Designing a helical minibinder for a DUF4351 protein

The target was a DUF4351 domain-containing protein from Cyanophyceae, possibly just one domain of it. Its site was a largely helical surface, with a hydrophobic centre and charged side chains around the rim. Everything said here about structures and binding comes from computed predictions, not from measurements.

Target sequence: MKTDSIFYQIFLKFPRSFFDLIGESSTAVDNYQFTSREVKQLSFRLDGLFLPTGEETDLPFYLVEVQFQPDPDFYYRLFSEFFLVLKQYKPPYPWQIVVIYASRQIEREQSLHFGDFLGLSRIRRIYLDELGQAANSSLGIGVIKLVVESQEQAVSVAQALIEQTKNQLTDETIQKNLIDLIENIIVYKFPLKSREEIEAMFNLSDLKQTKVYQEALAEGEEKGIILGKQQGEANLVLRLLTRRFGEISPTLVEGIRGLSVEQLEDLAEALLDFRSEEDLRQWLQVNR

The starting binder, 63 residues long: MSDDDEWLRQAYAFFLAFDKRRAEARARARDGGDDGDDAGAPWTEEDEEFFDRVHERFQELLQ

Modelled complex:
Amino acid sequence: MKTDSIFYQIFLKFPRSFFDLIGESSTAVDNYQFTSREVKQLSFRLDGLFLPTGEETDLPFYLVEVQFQPDPDFYYRLFSEFFLVLKQYKPPYPWQIVVIYASRQIEREQSLHFGDFLGLSRIRRIYLDELGQAANSSLGIGVIKLVVESQEQAVSVAQALIEQTKNQLTDETIQKNLIDLIENIIVYKFPLKSREEIEAMFNLSDLKQTKVYQEALAEGEEKGIILGKQQGEANLVLRLLTRRFGEISPTLVEGIRGLSVEQLEDLAEALLDFRSEEDLRQWLQVNR
Amino acid sequence: MSDDDEWLRQAYAFFLAFDKRRAEARARARDGGDDGDDAGAPWTEEDEEFFDRVHERFQELLQ
Repeated sequence: MKTDSIFYQIFLKFPRSFFDLIGESSTAVDNYQFTSREVKQLSFRLDGLFLPTGEETDLPFYLVEVQFQPDPDFYYRLFSEFFLVLKQYKPPYPWQIVVIYASRQIEREQSLHFGDFLGLSRIRRIYLDELGQAANSSLGIGVIKLVVESQEQAVSVAQALIEQTKNQLTDETIQKNLIDLIENIIVYKFPLKSREEIEAMFNLSDLKQTKVYQEALAEGEEKGIILGKQQGEANLVLRLLTRRFGEISPTLVEGIRGLSVEQLEDLAEALLDFRSEEDLRQWLQVNR
Repeated sequence: MSDDDEWLRQAYAFFLAFDKRRAEARARARDGGDDGDDAGAPWTEEDEEFFDRVHERFQELLQ
């Protein structure tokens, strides 16, 4: 597993970590979704985007890049990617760029060519080996720092993070996700060890057999099954409506994709009686 | 100064003007309530041409 993949998992599974790293409030994450967009026609893969989820245009989007190896072409690639994001997606939000370096030694000096761009305050460079003592109390930053920790210290640091997770988080699903993420980071750091060996090193087998953990696992699996069912049923309903009435207005499509599984099943039965797209619109107004 | 330095300076200047124009449009929308564009001013043909040229240039340098 490459470093880019582990950071993708961190930001996907525990996105609070990014907002802790950049010094935003712990609730900032509630306004964002993490996404990875492929730009295949242009040969780039984005490490990730944090996009605002609401209608407010005051919140910035974040383009996030992670660099653990020296790359003299990095800033050319970064700005090409950034300008492509702006042109292709035309996001209605202010922009922010965050580059996460393993250490300052990874960055190649680019002030000769990019000094003006790099002077912009909305381009932040964060060096993981320079994070101060205040960062030690943050679970989000701690998980990020574990990625760069030495193999010798990684076990004790991971044990401390697991204990901190139990003490600071009350949401059992978030606890389970974070413990699994810590385990995945250790798998990344010890590629010759089996998962069973790693779980034994941290006594995770006992934890994962606890009633609390098993209930959180079952809840997470149930939520995942419900989400997958919701998406599948929404797609089926949209196919049926499109076959009957042609292309459905984008507003109505979005309304349907926002329905619960129960509502989608009710809609699937009701659509048998619809005569036109107007009947769909009226149904959605009543049954939101 | 090299051709690469000159085009980067020109790109920086254009981007600053572009970014400032869009920031001002968002500020007007907030101050004027519902009178302004919620997303800021539309992209102009000049904006589209600039981003095309910049992208093409970066692709040449990255090859």

The binder presented two helices joined by a loop. Its first helix ran from the target's H113 and F114 toward W95 and R122. The loop reached the target's K90, and the second helix lay along the stretch from Y76 to K87. Each round made one or more swaps in the binder and compared the result with the baseline, the best design up to that point.

Round 1. D19W ranked far lower than the starting design. In the binder's first helix, D19 had made a hydrogen bond to the target's W95 and a salt bridge with its R122. With tryptophan there, the complex could no longer be placed reliably. A bulky, uncharged ring can neither form that salt bridge nor readily accept the hydrogen bond, which probably explains the loss. The swap was dropped.

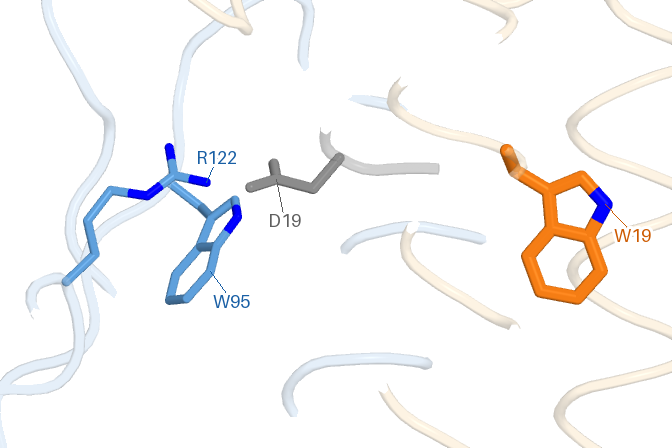
D19W beside the target's W95 and R122, with the old side chain in gray, the new one in orange and target residues in blue. Throughout, dashed lines are the polar contacts of just the one model drawn; the text counts only contacts that most of the models share.

Round 2. F58I ranked higher and became the baseline. This position in the second helix faced the target's Y76, F79, S80, F83 and F114, and isoleucine reached all of them, just as phenylalanine had. The differences lay elsewhere. The binder's H55 gained a hydrogen bond to the target's S80, and its L61 met the target's H113, while binder D5 lost its hydrogen bond to H113 and binder L62 left the target's R77. A smaller hydrophobic side chain may have let the helix settle more comfortably against this aromatic patch.

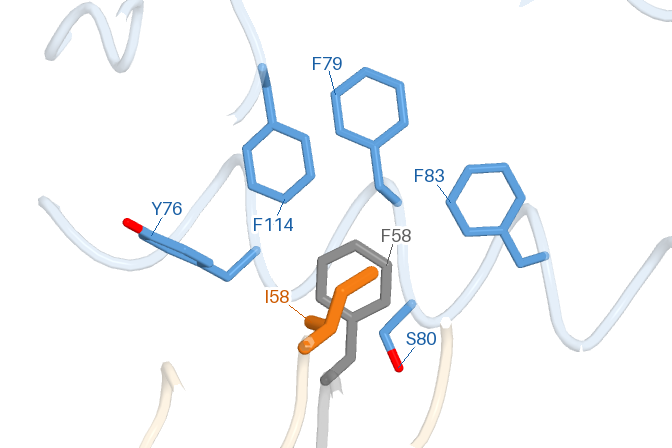
F58I among the target's Y76, F79, S80, F83 and F114.

Round 3. For F51Y, the predicted effect was strongly negative. F51, also in the second helix, had rested against the target's F83, L86 and K87. Tyrosine added only a hydroxyl group, yet no dependable binding mode emerged. Burying a hydroxyl without a partner is costly, and this pocket may have had neither the room nor the polarity for one. The binder kept F51.

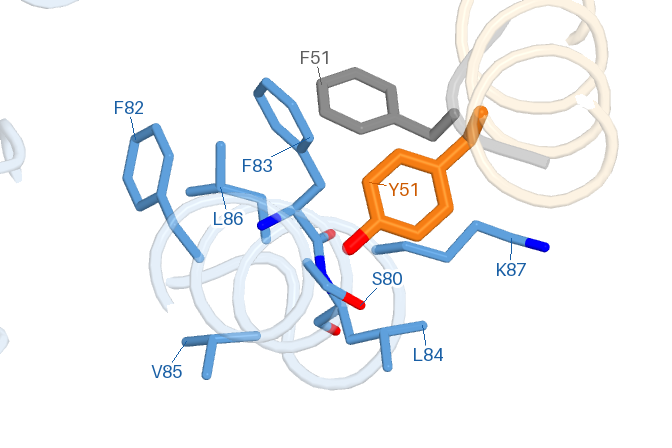
F51Y with the target's helix from S80 to K87.

Round 4. The pair R9A/F51I ranked much lower and was discarded. The binder's R9 had only grazed the target's D116, whereas F51 had been well seated against the target's F83, L86 and K87. The variant's placement was too uncertain to show new contacts. Position 51 was the likelier cause, since a short, branched isoleucine cannot cover the same surface as a flat ring, but the two swaps were not separated.

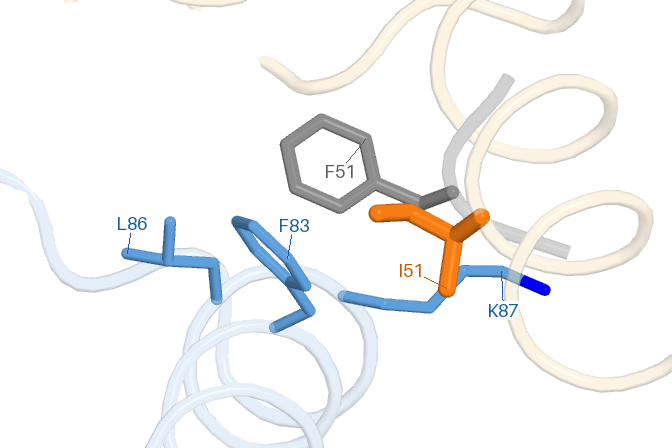
F51I near the target's F83, L86 and K87.

Round 5. I58L left the ranking about where it was. Leucine still lay against the target's F79, S80, F83 and F114, although it no longer reached Y76, and the binder's L61 lost touch with the target's H113. Those losses carried no clear penalty, suggesting that either medium-sized aliphatic side chain suited the patch. I58 stayed in the baseline.

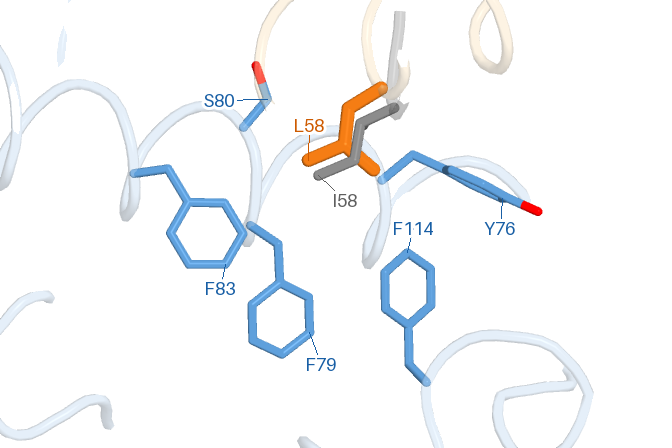
I58L with the target's Y76, F79, S80, F83 and F114.

Round 6. With L8F/L62M, the predicted effect was positive, and both swaps entered the baseline. In the first helix, L8 had by then been touching only the target's H113, while phenylalanine reached F114 as well. Near the end of the second helix, methionine lay against the target's Y76 and R77, where leucine had met D73 and Y76. The binder's D5 also came up against the target's L112. Extra aromatic packing at position 8 was a plausible source of the gain, though this round could not divide the credit.

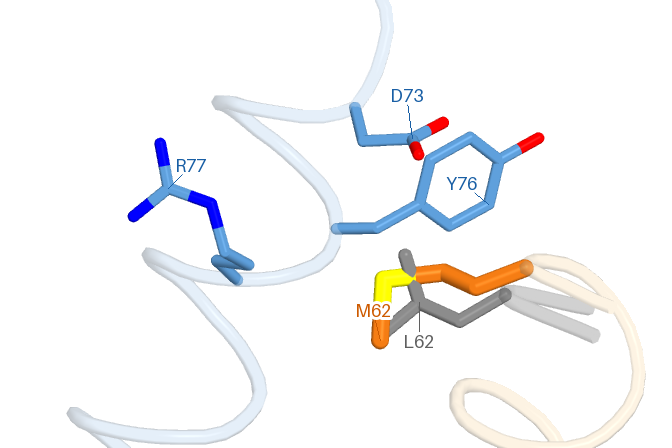
L62M next to the target's D73, Y76 and R77.

Round 7. R26H/F51L ranked lower. At binder position 26, arginine had leaned on the target's P94, and histidine instead made a hydrogen bond to the backbone of P92. The binder's R22 gained another, to the backbone of the target's Y93. Meanwhile, leucine at 51 held on to the target's F83 and K87 but fell short of L86. The new polar contacts may not have made up for a less well filled pocket, although either swap could have contributed. Neither was kept.

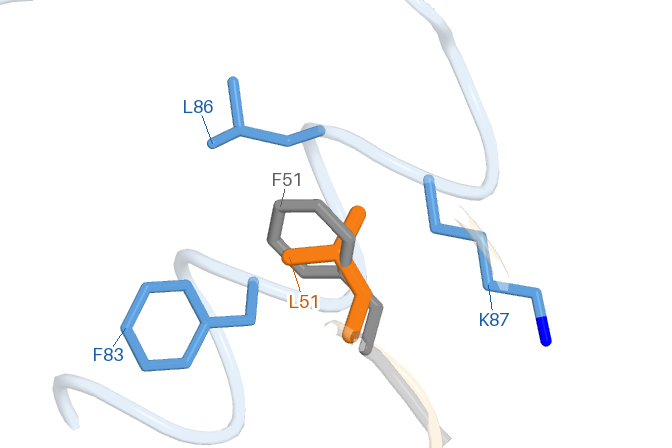
F51L facing the target's F83, L86 and K87.

Round 8. R9K made no appreciable difference. Where the binder's arginine had just brushed the target's D116, lysine formed a salt bridge with it. An ion pair at the edge of an interface competes with water and often adds little, which may be why a contact that looked attractive brought no predicted benefit. The baseline retained R9.

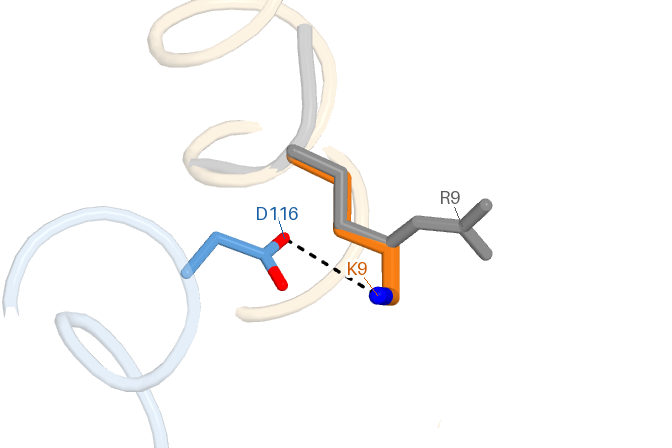
R9K beside the target's D116.

Round 9. D4N/R30L ranked level with the baseline and was not adopted. Binder position 4 hardly met the target's H113, with either side chain. At position 30, leucine gave up arginine's salt bridge to the target's D58 and lay along E56, T57 and D58 instead. The binder's R22 found the backbone of the target's Y93 but also sat near the like-charged R122, and packing was lost between binder D52 and target K87, and between binder M62 and target R77. These changes may have cancelled out, or each may have mattered little.

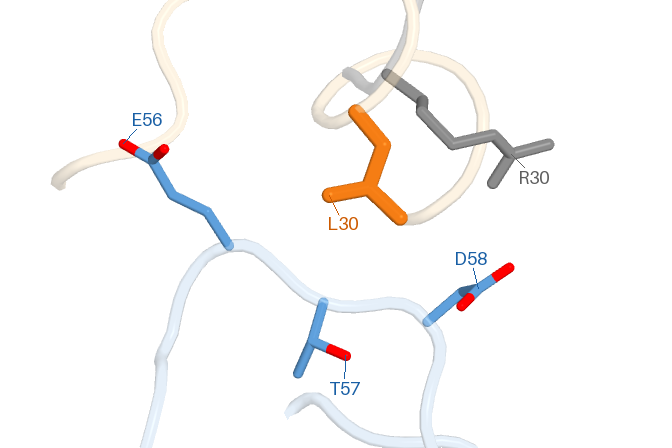
R30L along the target's E56, T57 and D58.

Round 10. The predicted effect of A39D/M62L was neutral. Position 39, in the binder's loop, had no lasting contact with the target before or after. Restoring leucine at 62 traded the target's R77 for D73 and preserved the contact with Y76. This hinted that F8 had supplied more of the gain in round 6, though the accompanying loop swap left that uncertain. The baseline was unchanged.

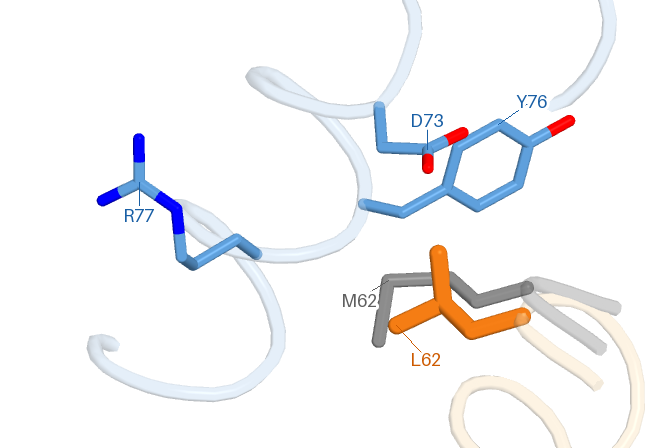
M62L near the target's D73, Y76 and R77.

Round 11. R26I/W43D ranked far lower, and both swaps were set aside. The binder's R26 had touched the target's P94, while W43 had reached out from the loop to cover the target's L86, K87 and K90. No trustworthy arrangement was predicted for the variant. Aspartate might seem a natural partner for lysines, but tryptophan can lie along their hydrocarbon stems and shield a leucine too. Losing that broad surface probably hurt, although I26 may have shared the blame.

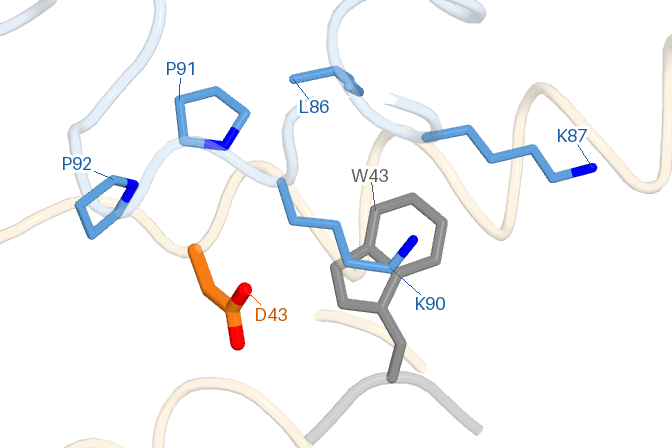
W43D with the target's L86, K87, K90, P91 and P92.

Round 12. A strongly negative predicted effect followed F15I/D19T. The binder's F15 had been nested among the target's F82, F83, L86, W95 and F117, and D19, one helical turn away, had held W95 and R122. The model no longer settled on a convincing complex. Isoleucine reduced the hydrophobic bulk and threonine removed the charge, and both are less favorable in a helix, so either could have been enough. F15 and D19 remained.

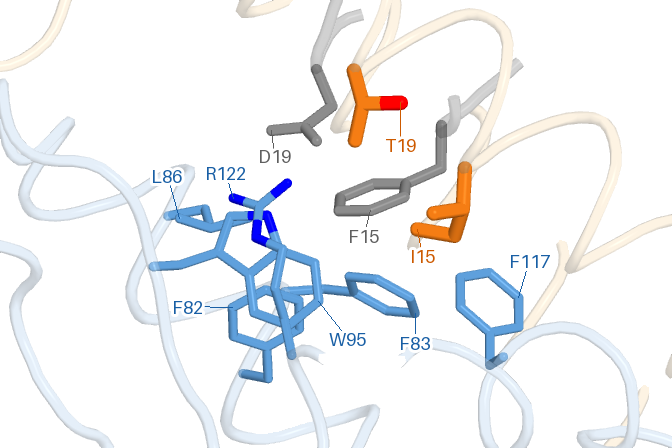
F15I/D19T among the target's F82, F83, L86, W95, F117 and R122.

Round 13. W43T/E48D also ranked far below the baseline and was dropped. The binder's W43 had covered the target's L86, K87 and K90, while its E48 had lain against K87 and formed a salt bridge with K90. The variant's position on the target was unresolved. Aspartate kept the charge with a shorter reach, whereas threonine gave up most of tryptophan's surface. Together with round 11, this pointed toward W43, though it was never changed alone.

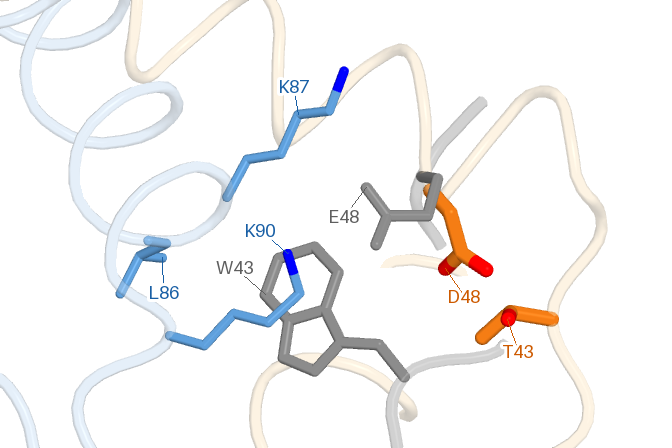
W43T/E48D facing the target's L86, K87 and K90.

Round 14. For F8L/R26V, the predicted effect was sharply negative. The binder's F8 had contacted the target's H113 and F114, and its R26 had contacted P94, but the variant gave no reliable interface to inspect. Earlier designs had been modelled in place with L8, so that reversal alone seemed an incomplete explanation. Valine at 26 may have weakened the helix or its contact with the target's loop, as isoleucine might have in round 11. The contacts did not settle the matter, and neither swap was retained.

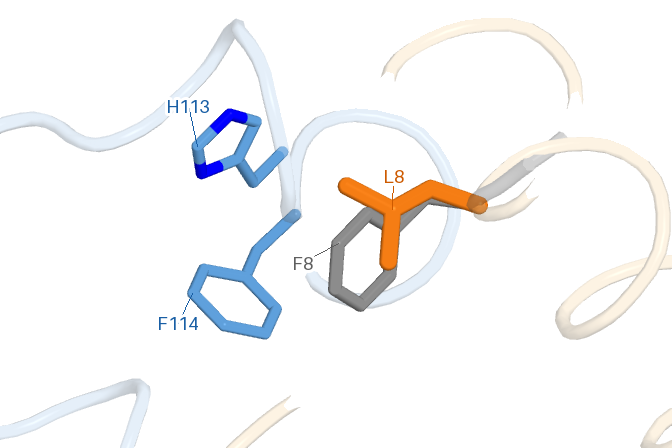
F8L next to the target's H113 and F114.

Round 15. D5E/D19E ranked about the same as the baseline. Binder position 5 still touched the target's L112. Glutamate at 19 preserved both the hydrogen bond to the target's W95 and the salt bridge with R122, and added some packing against W95. Set beside tryptophan and threonine, this suggested that the carboxylate mattered more than the exact length of the side chain. The pair was not carried forward.

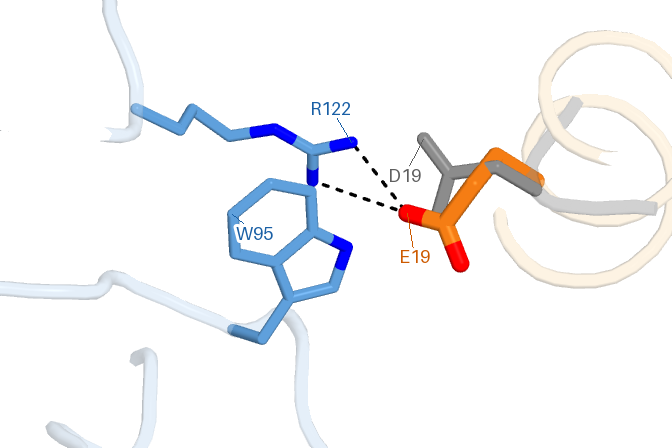
D19E with the target's W95 and R122.

Round 16. D5E/H55I ranked higher, and the baseline took both swaps. E5 touched the target's L112, as D5 had. In the second helix, H55 had made a hydrogen bond to the target's S80 and rested on L84, whereas isoleucine lay against both F83 and L84. The binder's Q59 lost its own hydrogen bond to S80 as well. Since D5E had also appeared in the neutral round 15, I55 was the likelier contributor, although it was not tested alone. Covering this hydrophobic surface seemed to be worth more than the polar contacts surrendered.

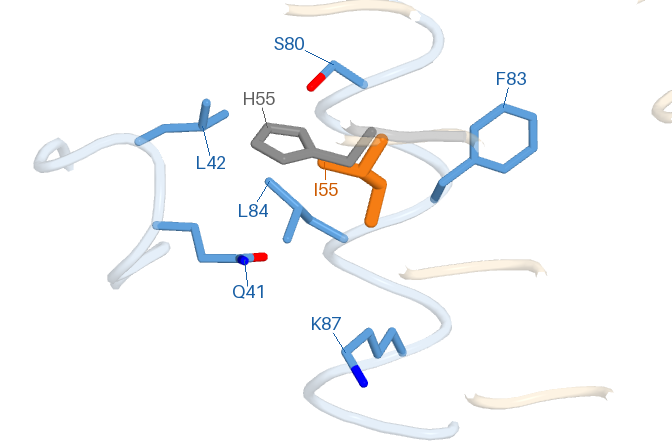
H55I near the target's Q41, L42, S80, F83, L84 and K87.

Round 17. E48R ranked much lower. In this baseline, the binder's E48 had formed salt bridges with the target's K87 and K90. Arginine put a positive charge in their place, and the complex could not be modelled with confidence. Repulsion where there had been attraction was the natural explanation, and E48 stayed.

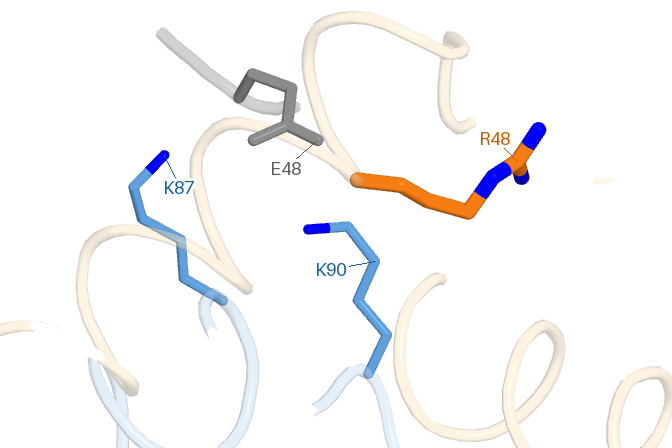
E48R facing the target's K87 and K90.

The best design overall was the one from round 16, carrying D5E/L8F/H55I/F58I/L62M. It ranked far higher than the start, and its interface was predicted with confidence.

Final sequence: MSDDEEWFRQAYAFFLAFDKRRAEARARARDGGDDGDDAGAPWTEEDEEFFDRVIERIQELMQ

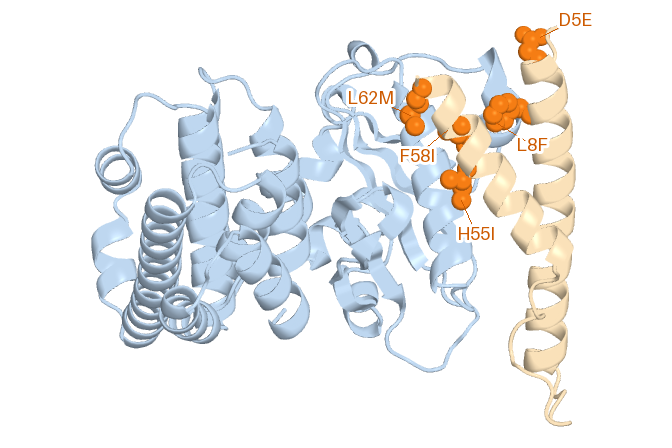
The whole final complex, with the target in pale blue, the binder in pale orange and the side chains that differ from the start as orange spheres.

What, then, did this target want from a binder? The predictions favored a continuous hydrophobic face centred on the target's F83. The binder's F15 and F51 supplied aromatic rings there, isoleucine suited position 55, and isoleucine or leucine served at 58. The binder's F8 extended that face to the target's H113 and F114, and its W43 covered the target's L86 and neighbouring lysines. Around the rim, the predictions favored an acid at binder position 19, either aspartate or glutamate, for the target's W95 and R122, and glutamate at 48 for its K87 and K90. Binder positions 4, 9, 30, 39 and 62 tolerated some variation.

The predictions argued most clearly against a hydroxyl on the ring at binder position 51, a bulky uncharged residue at 19 and a positive charge at 48. On the weaker evidence of paired swaps, they also discouraged smaller side chains at 15, 43 and 51, and valine or isoleucine at 26. Overall, they favored well-fitted hydrophobic packing, with the existing acidic partners preserved, over additional polar contacts at the edge.